The starting design is a 120-residue nanobody that rests its CDR loops on a mostly helical surface of Arabidopsis thaliana NPY3, a phototropic-responsive NPH3 family protein. All structures and binding outcomes here are computed estimates, and none has been measured.

Target: DWWVEDLAELSIDLFKRVVSTIRRKGGVLPEVIGEALEVYAAKRIPGFMIQNDDNDDEEDVMEQRSLLETLVSMLPSEKQSVSCGFLIKLLKSSVSFECGEEERKELSRRIGEKLEEANVGDLLIRAPEGGETVYDIDIVETLIDEFVTQTEKRDELDCSDDINDSSKANVAKLIDGYLAEISRIETNLSTTKFITIAEKVSTFPRQSHDGVYRAIDMFLKQHPGITKSEKKSSSKLMDCRKLSPEACAHAVQNERLPLRVVVQILFFEQVR

Starting binder: AVQLQASGGGFVQPGGSLRLSCAASGFQFDNYDMNWFRQAPGKEREFVSSISSSGYSTYYADSVKGRFTISRDNSKNTVYLQMNSLRAEDTATYYCAAQWGYEPSEYQYWGQGTQVTVSS

This is the structural model for those sequences.
Amino acid sequence: DWWVEDLAELSIDLFKRVVSTIRRKGGVLPEVIGEALEVYAAKRIPGFMIQNDDNDDEEDVMEQRSLLETLVSMLPSEKQSVSCGFLIKLLKSSVSFECGEEERKELSRRIGEKLEEANVGDLLIRAPEGGETVYDIDIVETLIDEFVTQTEKRDELDCSDDINDSSKANVAKLIDGYLAEISRIETNLSTTKFITIAEKVSTFPRQSHDGVYRAIDMFLKQHPGITKSEKKSSSKLMDCRKLSPEACAHAVQNERLPLRVVVQILFFEQVR
Amino acid sequence: AVQLQASGGGFVQPGGSLRLSCAASGFQFDNYDMNWFRQAPGKEREFVSSISSSGYSTYYADSVKGRFTISRDNSKNTVYLQMNSLRAEDTATYYCAAQWGYEPSEYQYWGQGTQVTVSS
Repeated sequence: DWWVEDLAELSIDLFKRVVSTIRRKGGVLPEVIGEALEVYAAKRIPGFMIQNDDNDDEEDVMEQRSLLETLVSMLPSEKQSVSCGFLIKLLKSSVSFECGEEERKELSRRIGEKLEEANVGDLLIRAPEGGETVYDIDIVETLIDEFVTQTEKRDELDCSDDINDSSKANVAKLIDGYLAEISRIETNLSTTKFITIAEKVSTFPRQSHDGVYRAIDMFLKQHPGITKSEKKSSSKLMDCRKLSPEACAHAVQNERLPLRVVVQILFFEQVR
Repeated sequence: AVQLQASGGGFVQPGGSLRLSCAASGFQFDNYDMNWFRQAPGKEREFVSSISSSGYSTYYADSVKGRFTISRDNSKNTVYLQMNSLRAEDTATYYCAAQWGYEPSEYQYWGQGTQVTVSS
């Protein structure tokens, strides 16, 4: 523990050599290596944030980029060695310092392995300057794709177990919350993008579709200019039969929803 | 039954601090935006602060910006209001409210309130 903090005082070249030697000798758990990397990053990368005057000091940006790329290269392969939160902070920094595509892809793969551990705020990653949106939505789409790809492989090999279903449920809840939050924030979020993201997790288990409904409703409220066809497409994301009585009561009075959806909810409540 | 139990009010001198809590039960707390309102005697109820269901987005009335901080803990079904640098004009009954929809007039549940008195 104490030697971990002492290592954070080293230059990146010395840090790399020491950590490499420790790993080569063995006897140190990957989790300890991950801790060493996390402590080093926290001390040497200023707040994991974009520097305001990057153009005034390109040498500083390049130095931070090189440091970050080195840290990513040193990540132990073991899933439990680093936290999802740490990986996401590294990804946020990698965007800020314009790290190479290989590093970003590896971080995305690692985050996808543990996506169920993230919270909505973790997924709010600032977009590059000059973009149409405040937050980078494409990078989140990539993270979801990585999660989906990996869970599909597990499903094919051994069918779902309780752990796999629990992970899917957590991610569904996460993404429903994310969609609600970015719909609140982003006036330029397209209907196509909203639906594309929601569909990636649409078959995942959910205790109810209340979260999906909240996301749809926020999207409709914040994007009043969308067409009837777009409203219909967005509304199909939820299964009205899976709404709680509380959500049904709200939805039947919701003028933003297509009338057909409201009628479906009313019929379902009658049958139930 | 649905309950929003506000607490943490009391008597405090100007410049002091208080932390309000609002514990929720009987509904899925993490599906709701949470709000604080206040009402002084003889005055209209006014908005104080809001926090999105995820906890990420926060909003404040101009009169409290920089002095009050809203937060929530979804694992405890509780929303908080940290009030610093309190002034006499902050004296009011403070109410928490849960908002499922995104319309300002759609507050589904209200707490009974907790009294805050800032005395000269």

Numbering runs sequentially along each chain, not by an antibody scheme. In CDR1, D30 forms a salt bridge with target K173, and D33 with target R184 and R214. CDR2 serines hydrogen-bond to target E181 and R214, while W100 and Y102 of CDR3 lie against target R214. Each trial alters the template, the best design so far.

## Trial 1: Y56W

Binder Y56 lies against target G121, L124, E181 and I185 and hydrogen-bonds to target Y135. With Y56W, does the binder hold on any differently?

Yes, it is predicted to hold on better, and this becomes the template. Tryptophan trades the hydrogen bond for packing against target Y135 and leaves I185, while binder E103 gains a backbone hydrogen bond with target R256. The broader ring may suit this partly nonpolar patch.

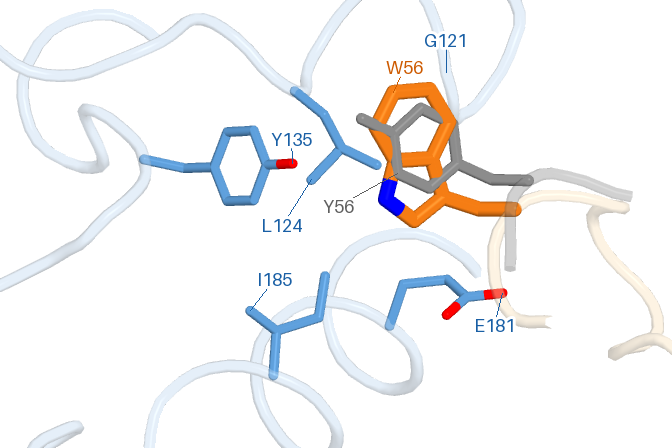
Y56W beside target G121, L124, Y135, E181 and I185, with the old side chain gray, the new one orange and target residues blue. These views use one predicted model apiece and draw its polar contacts as dashes; some don't hold up in repeat predictions, and the text doesn't count them.

## Trial 2: G101S and S105H

Binder G101 and S105 only graze target H250. Do G101S and S105H improve, impair or maintain binding?

They likely maintain it, and the template stays. S101 hydrogen-bonds to target D217, and H105 finds no lasting partner. Binder W100 and Y102 exchange some contacts for others, so gains and losses may cancel.

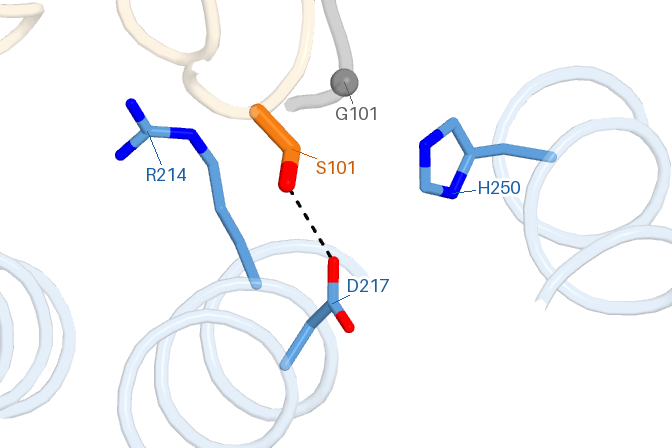
G101S with target R214, D217 and H250.

## Trial 3: W56E and Y102W

Binder W56 touches target G121, L124, Y135 and E181, and binder Y102 touches target R214, D217, M218 and K221. True or false: a variant with W56E and Y102W binds about as well as the template?

False; predicted binding is far worse, and both are dropped. E56 keeps only target G121, and W102 keeps target M218 and K221. The binder shifts, and its S52 and S54 lose their hydrogen bonds to target E181. An acid near that glutamate may be repelled, though the bulkier W102 could also contribute.

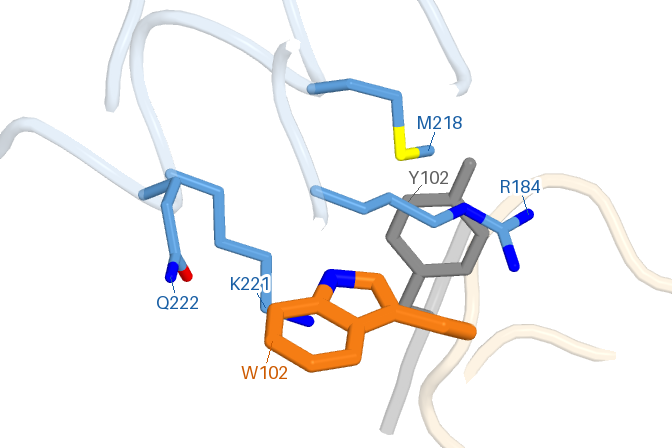
Y102W with target R184, M218, K221 and Q222, the old binder overlaid on the new pose.

## Trial 4: Q28T and W56Y

Binder Q28 has no stable contact, while W56 covers the patch around target L124. If Q28T and W56Y were the only differences, would binding remain the same?

No, it is expected to increase slightly, and both enter the template. T28 stays free, Y56 regains its hydrogen bond to target Y135, and binder E106 bonds to target H250. Since tryptophan won earlier, threonine may supply the gain, but its contacts do not explain how.

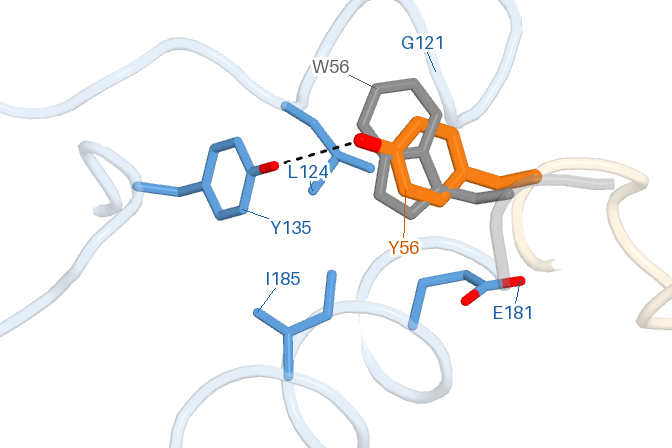
W56Y with target G121, L124, Y135, E181 and I185.

## Trial 5: T28E and P104D

Neither T28 nor P104 of the binder steadily touches the target. Does swapping in T28E and P104D change its hold?

Yes, the modelled hold is far weaker, so the template stands. E28 merely brushes target E246, D104 has no partner, and binder S57 and Y59 lose contact with target R184. Removing proline may loosen CDR3, but the substitutions are not separated.

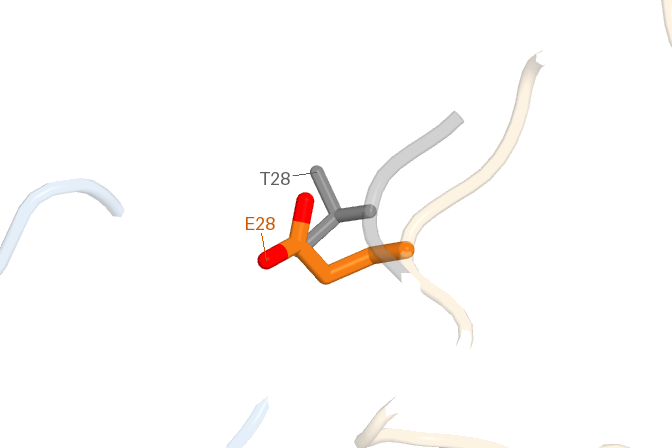
T28E, with no target residue near enough to draw.

## Trial 6: T28E and Y102F

Binder T28 is free, whereas Y102 lies along target R214, D217, M218 and K221 and hydrogen-bonds to the R214 backbone. Would you expect T28E with Y102F to improve, impair or maintain binding?

They likely impair it greatly, and neither is kept. E28 bonds to target S208 but sits near the like-charged D210. F102 packs against target R184, M218, K221 and Q222 without tyrosine's hydrogen bonds. The missing hydroxyl is a plausible cause, possibly alongside charge repulsion.

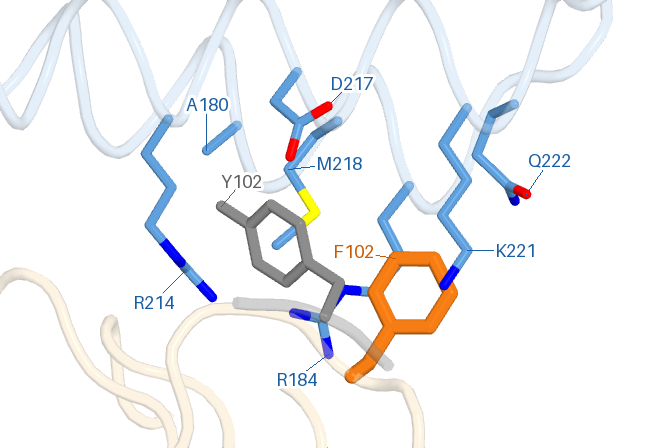
Y102F amid target R184, R214, D217, M218, K221 and Q222.

## Trial 7: S57I and E106I

Binder S57 hydrogen-bonds to target E181 and touches R184, and binder E106 bonds to target H250. True or false: S57I with E106I leaves binding about equal?

False; computed binding is far worse, and the template is unchanged. I57 meets target L124, E181 and I185, I106 loses touch, and binder Y56 loses target L124 and its bond to Y135. Isoleucine side chains cannot hydrogen-bond, and I57 may also crowd its neighbor.

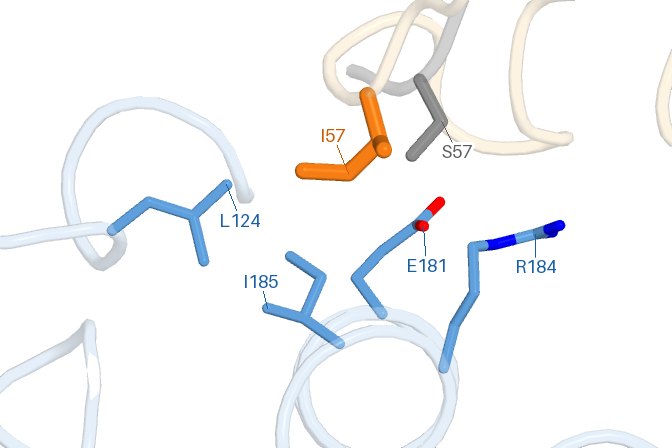
S57I with target L124, E181, R184 and I185.

## Trial 8: S57E and Y102E

Binder S57 bonds to target E181, and binder Y102 rests on the target helix bearing D217 and M218. With only S57E and Y102E changed, would binding stay the same?

No, it is predicted to fall sharply, and both are discarded. No reliable pose emerges, so new contacts are unknown. Repulsion from target E181 and D217, or the lost ring, could be responsible.

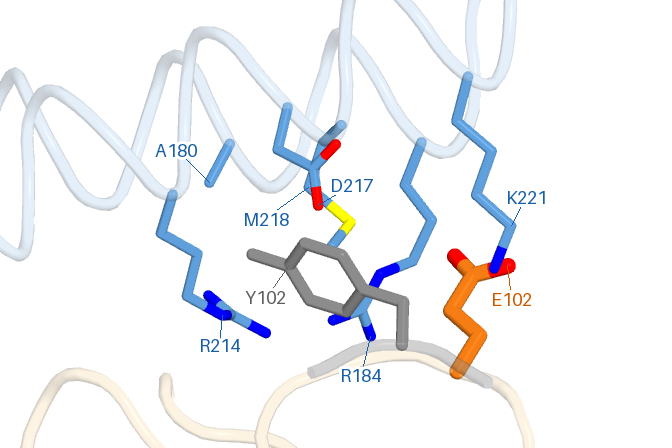
Y102E with target R184, R214, D217, M218 and K221.

## Trial 9: T28D and W100F

Binder T28 lacks a partner, while W100 sits among target D210, Y213, R214, E246, A247 and H250. Does a variant with T28D and W100F hold on differently?

Yes, its predicted hold is better, and it becomes the template. F100 keeps those contacts except target E246, and D28 stays free. Binder N31 gains packing against target D210, while binder Y32 loses its bond to target E246. The smaller ring may fit more comfortably, although neither substitution is tested alone.

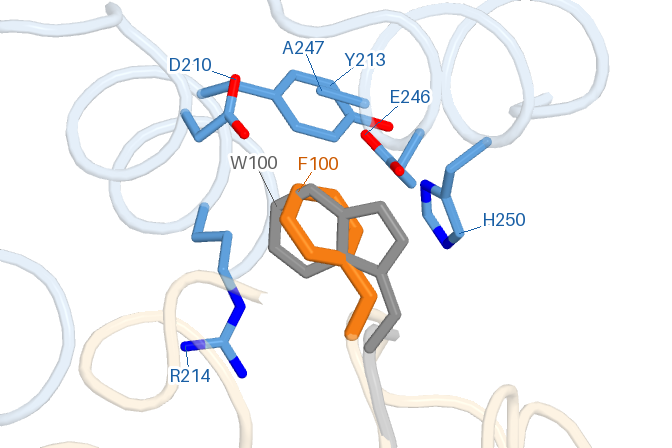
W100F among target D210, Y213, R214, E246, A247 and H250.

## Trial 10: G101E

Binder G101 lightly contacts target R214 and H250. Is G101E likely to improve, impair or maintain binding?

It likely impairs binding severely, so glycine stays. The variant cannot be placed with confidence. Serine was tolerated in trial 2 and reached target D217, suggesting that glutamate is too long or brings unwelcome charge.

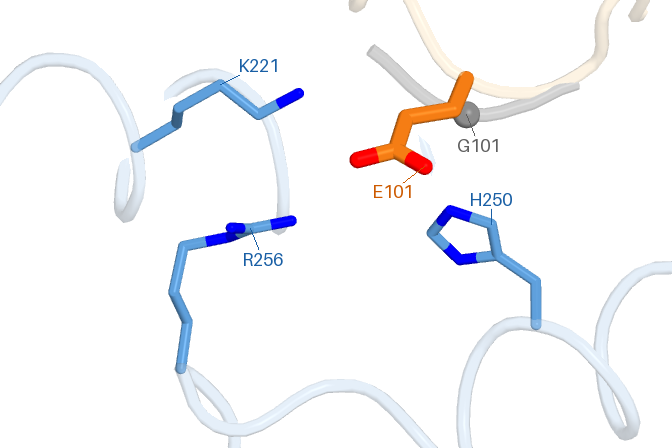
G101E with target K221, H250 and R256.

## Trial 11: D28E and S53Q

Binder D28 has no lasting contact, and S53 hydrogen-bonds to target R214. True or false: the variant with D28E and S53Q roughly matches the template?

False; predicted binding is slightly worse, and neither is adopted. Q53 keeps the bond, while E28 reaches target Q207 and S208, near D210. Binder S54 and S57 lose some packing, perhaps because glutamine nudges CDR2.

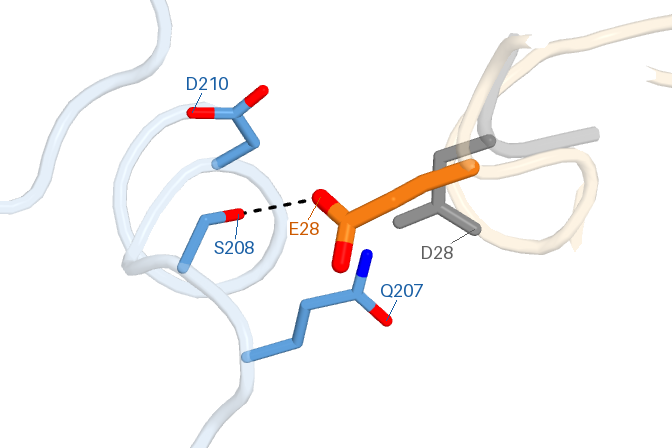
D28E with target Q207, S208 and D210.

## Trial 12: D28E and N35G

Binder D28 and N35 both lack steady target contacts. If only D28E and N35G were introduced, would binding remain the same?

Yes, it is expected to stay about the same, and the template is retained. E28 lies near target D210, G35 stays free, and binder Y102 loses its backbone bond with target K221, apparently at little net cost.

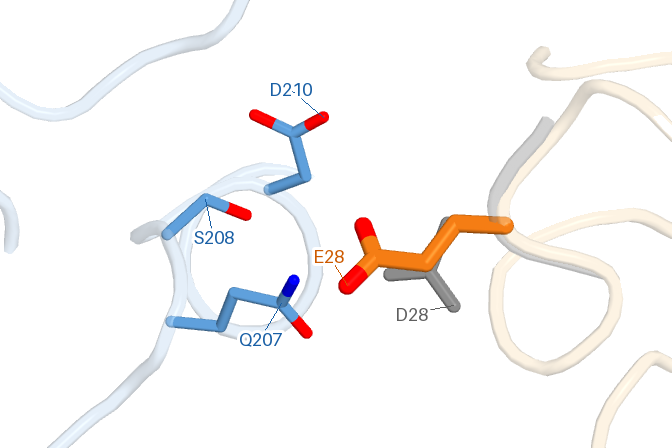
D28E beside target Q207, S208 and D210.

## Trial 13: D30E, N35G and Y56W

Binder D30 pairs with target K173, binder N35 is free, and binder Y56 bonds to target Y135. Do D30E, N35G and Y56W alter the hold?

Not really; the modelled hold is similar, and the template stays. E30 preserves the salt bridge, G35 has no partner, and W56 covers target G121, L124 and E181. Conserving charge and aromatic packing probably suffices.

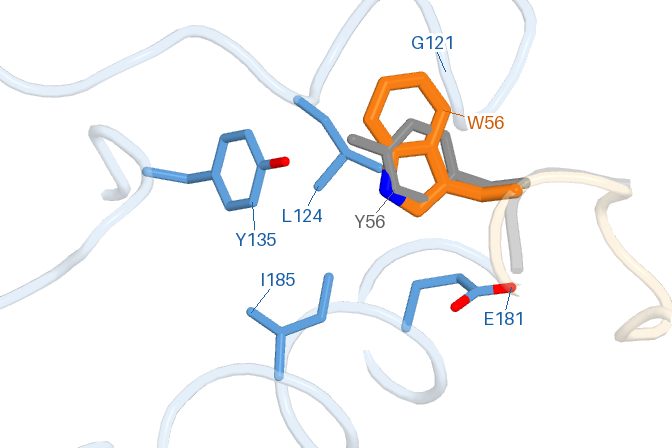
Y56W with target G121, L124, Y135, E181 and I185.

## Trial 14: D28E, N35G and S53M

Of binder D28, N35 and S53, only the serine has a steady partner, target R214. Do D28E, N35G and S53M improve, impair or maintain binding?

They likely impair it greatly and are dropped. M53 presses against target G177 and R214 without the hydrogen bond, and E28 again lies near target D210. Only S53M separates this variant from trial 12, which implicates methionine. Given the milder result with glutamine, this position appears to need a polar, preferably small, side chain.

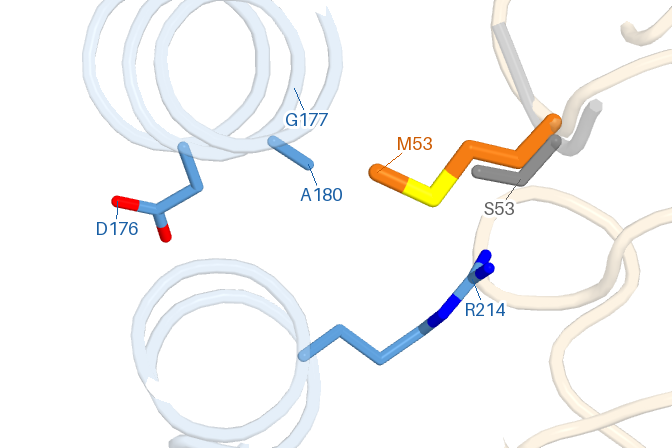
S53M with target D176, G177, A180 and R214.

## What the predictions favor

The best design comes from trial 9. It differs from the start by Q28D and W100F and is predicted to bind far better, with a confidently modelled interface.

Final binder: AVQLQASGGGFVQPGGSLRLSCAASGFDFDNYDMNWFRQAPGKEREFVSSISSSGYSTYYADSVKGRFTISRDNSKNTVYLQMNSLRAEDTATYYCAAQFGYEPSEYQYWGQGTQVTVSS

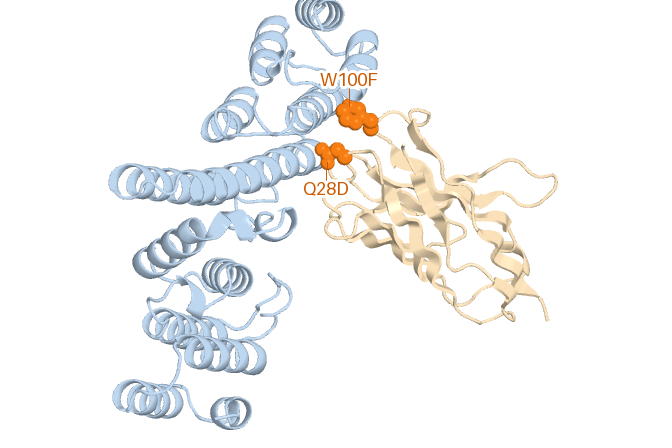
The final complex, with the target pale blue, the binder pale orange and side chains that differ from the start as orange spheres.

The predictions favor aromatics at binder positions 56 (tyrosine or tryptophan), 100 (phenylalanine, tested alongside D28) and 102 (tyrosine). Around them, the best design keeps serines at 52, 53, 54 and 57 to hydrogen-bond with target E181 and R214. Acids at binder 30, 33, 103 and 106 meet target K173, R184, R214, R256 and H250.

They disfavor methionine at binder 53 and glutamate at 101, where a small residue fits. With less certainty, because these came in pairs, they also argue against glutamate at 56, 57 or 102, other rings at 102, isoleucine at 57 or 106, and aspartate in place of P104.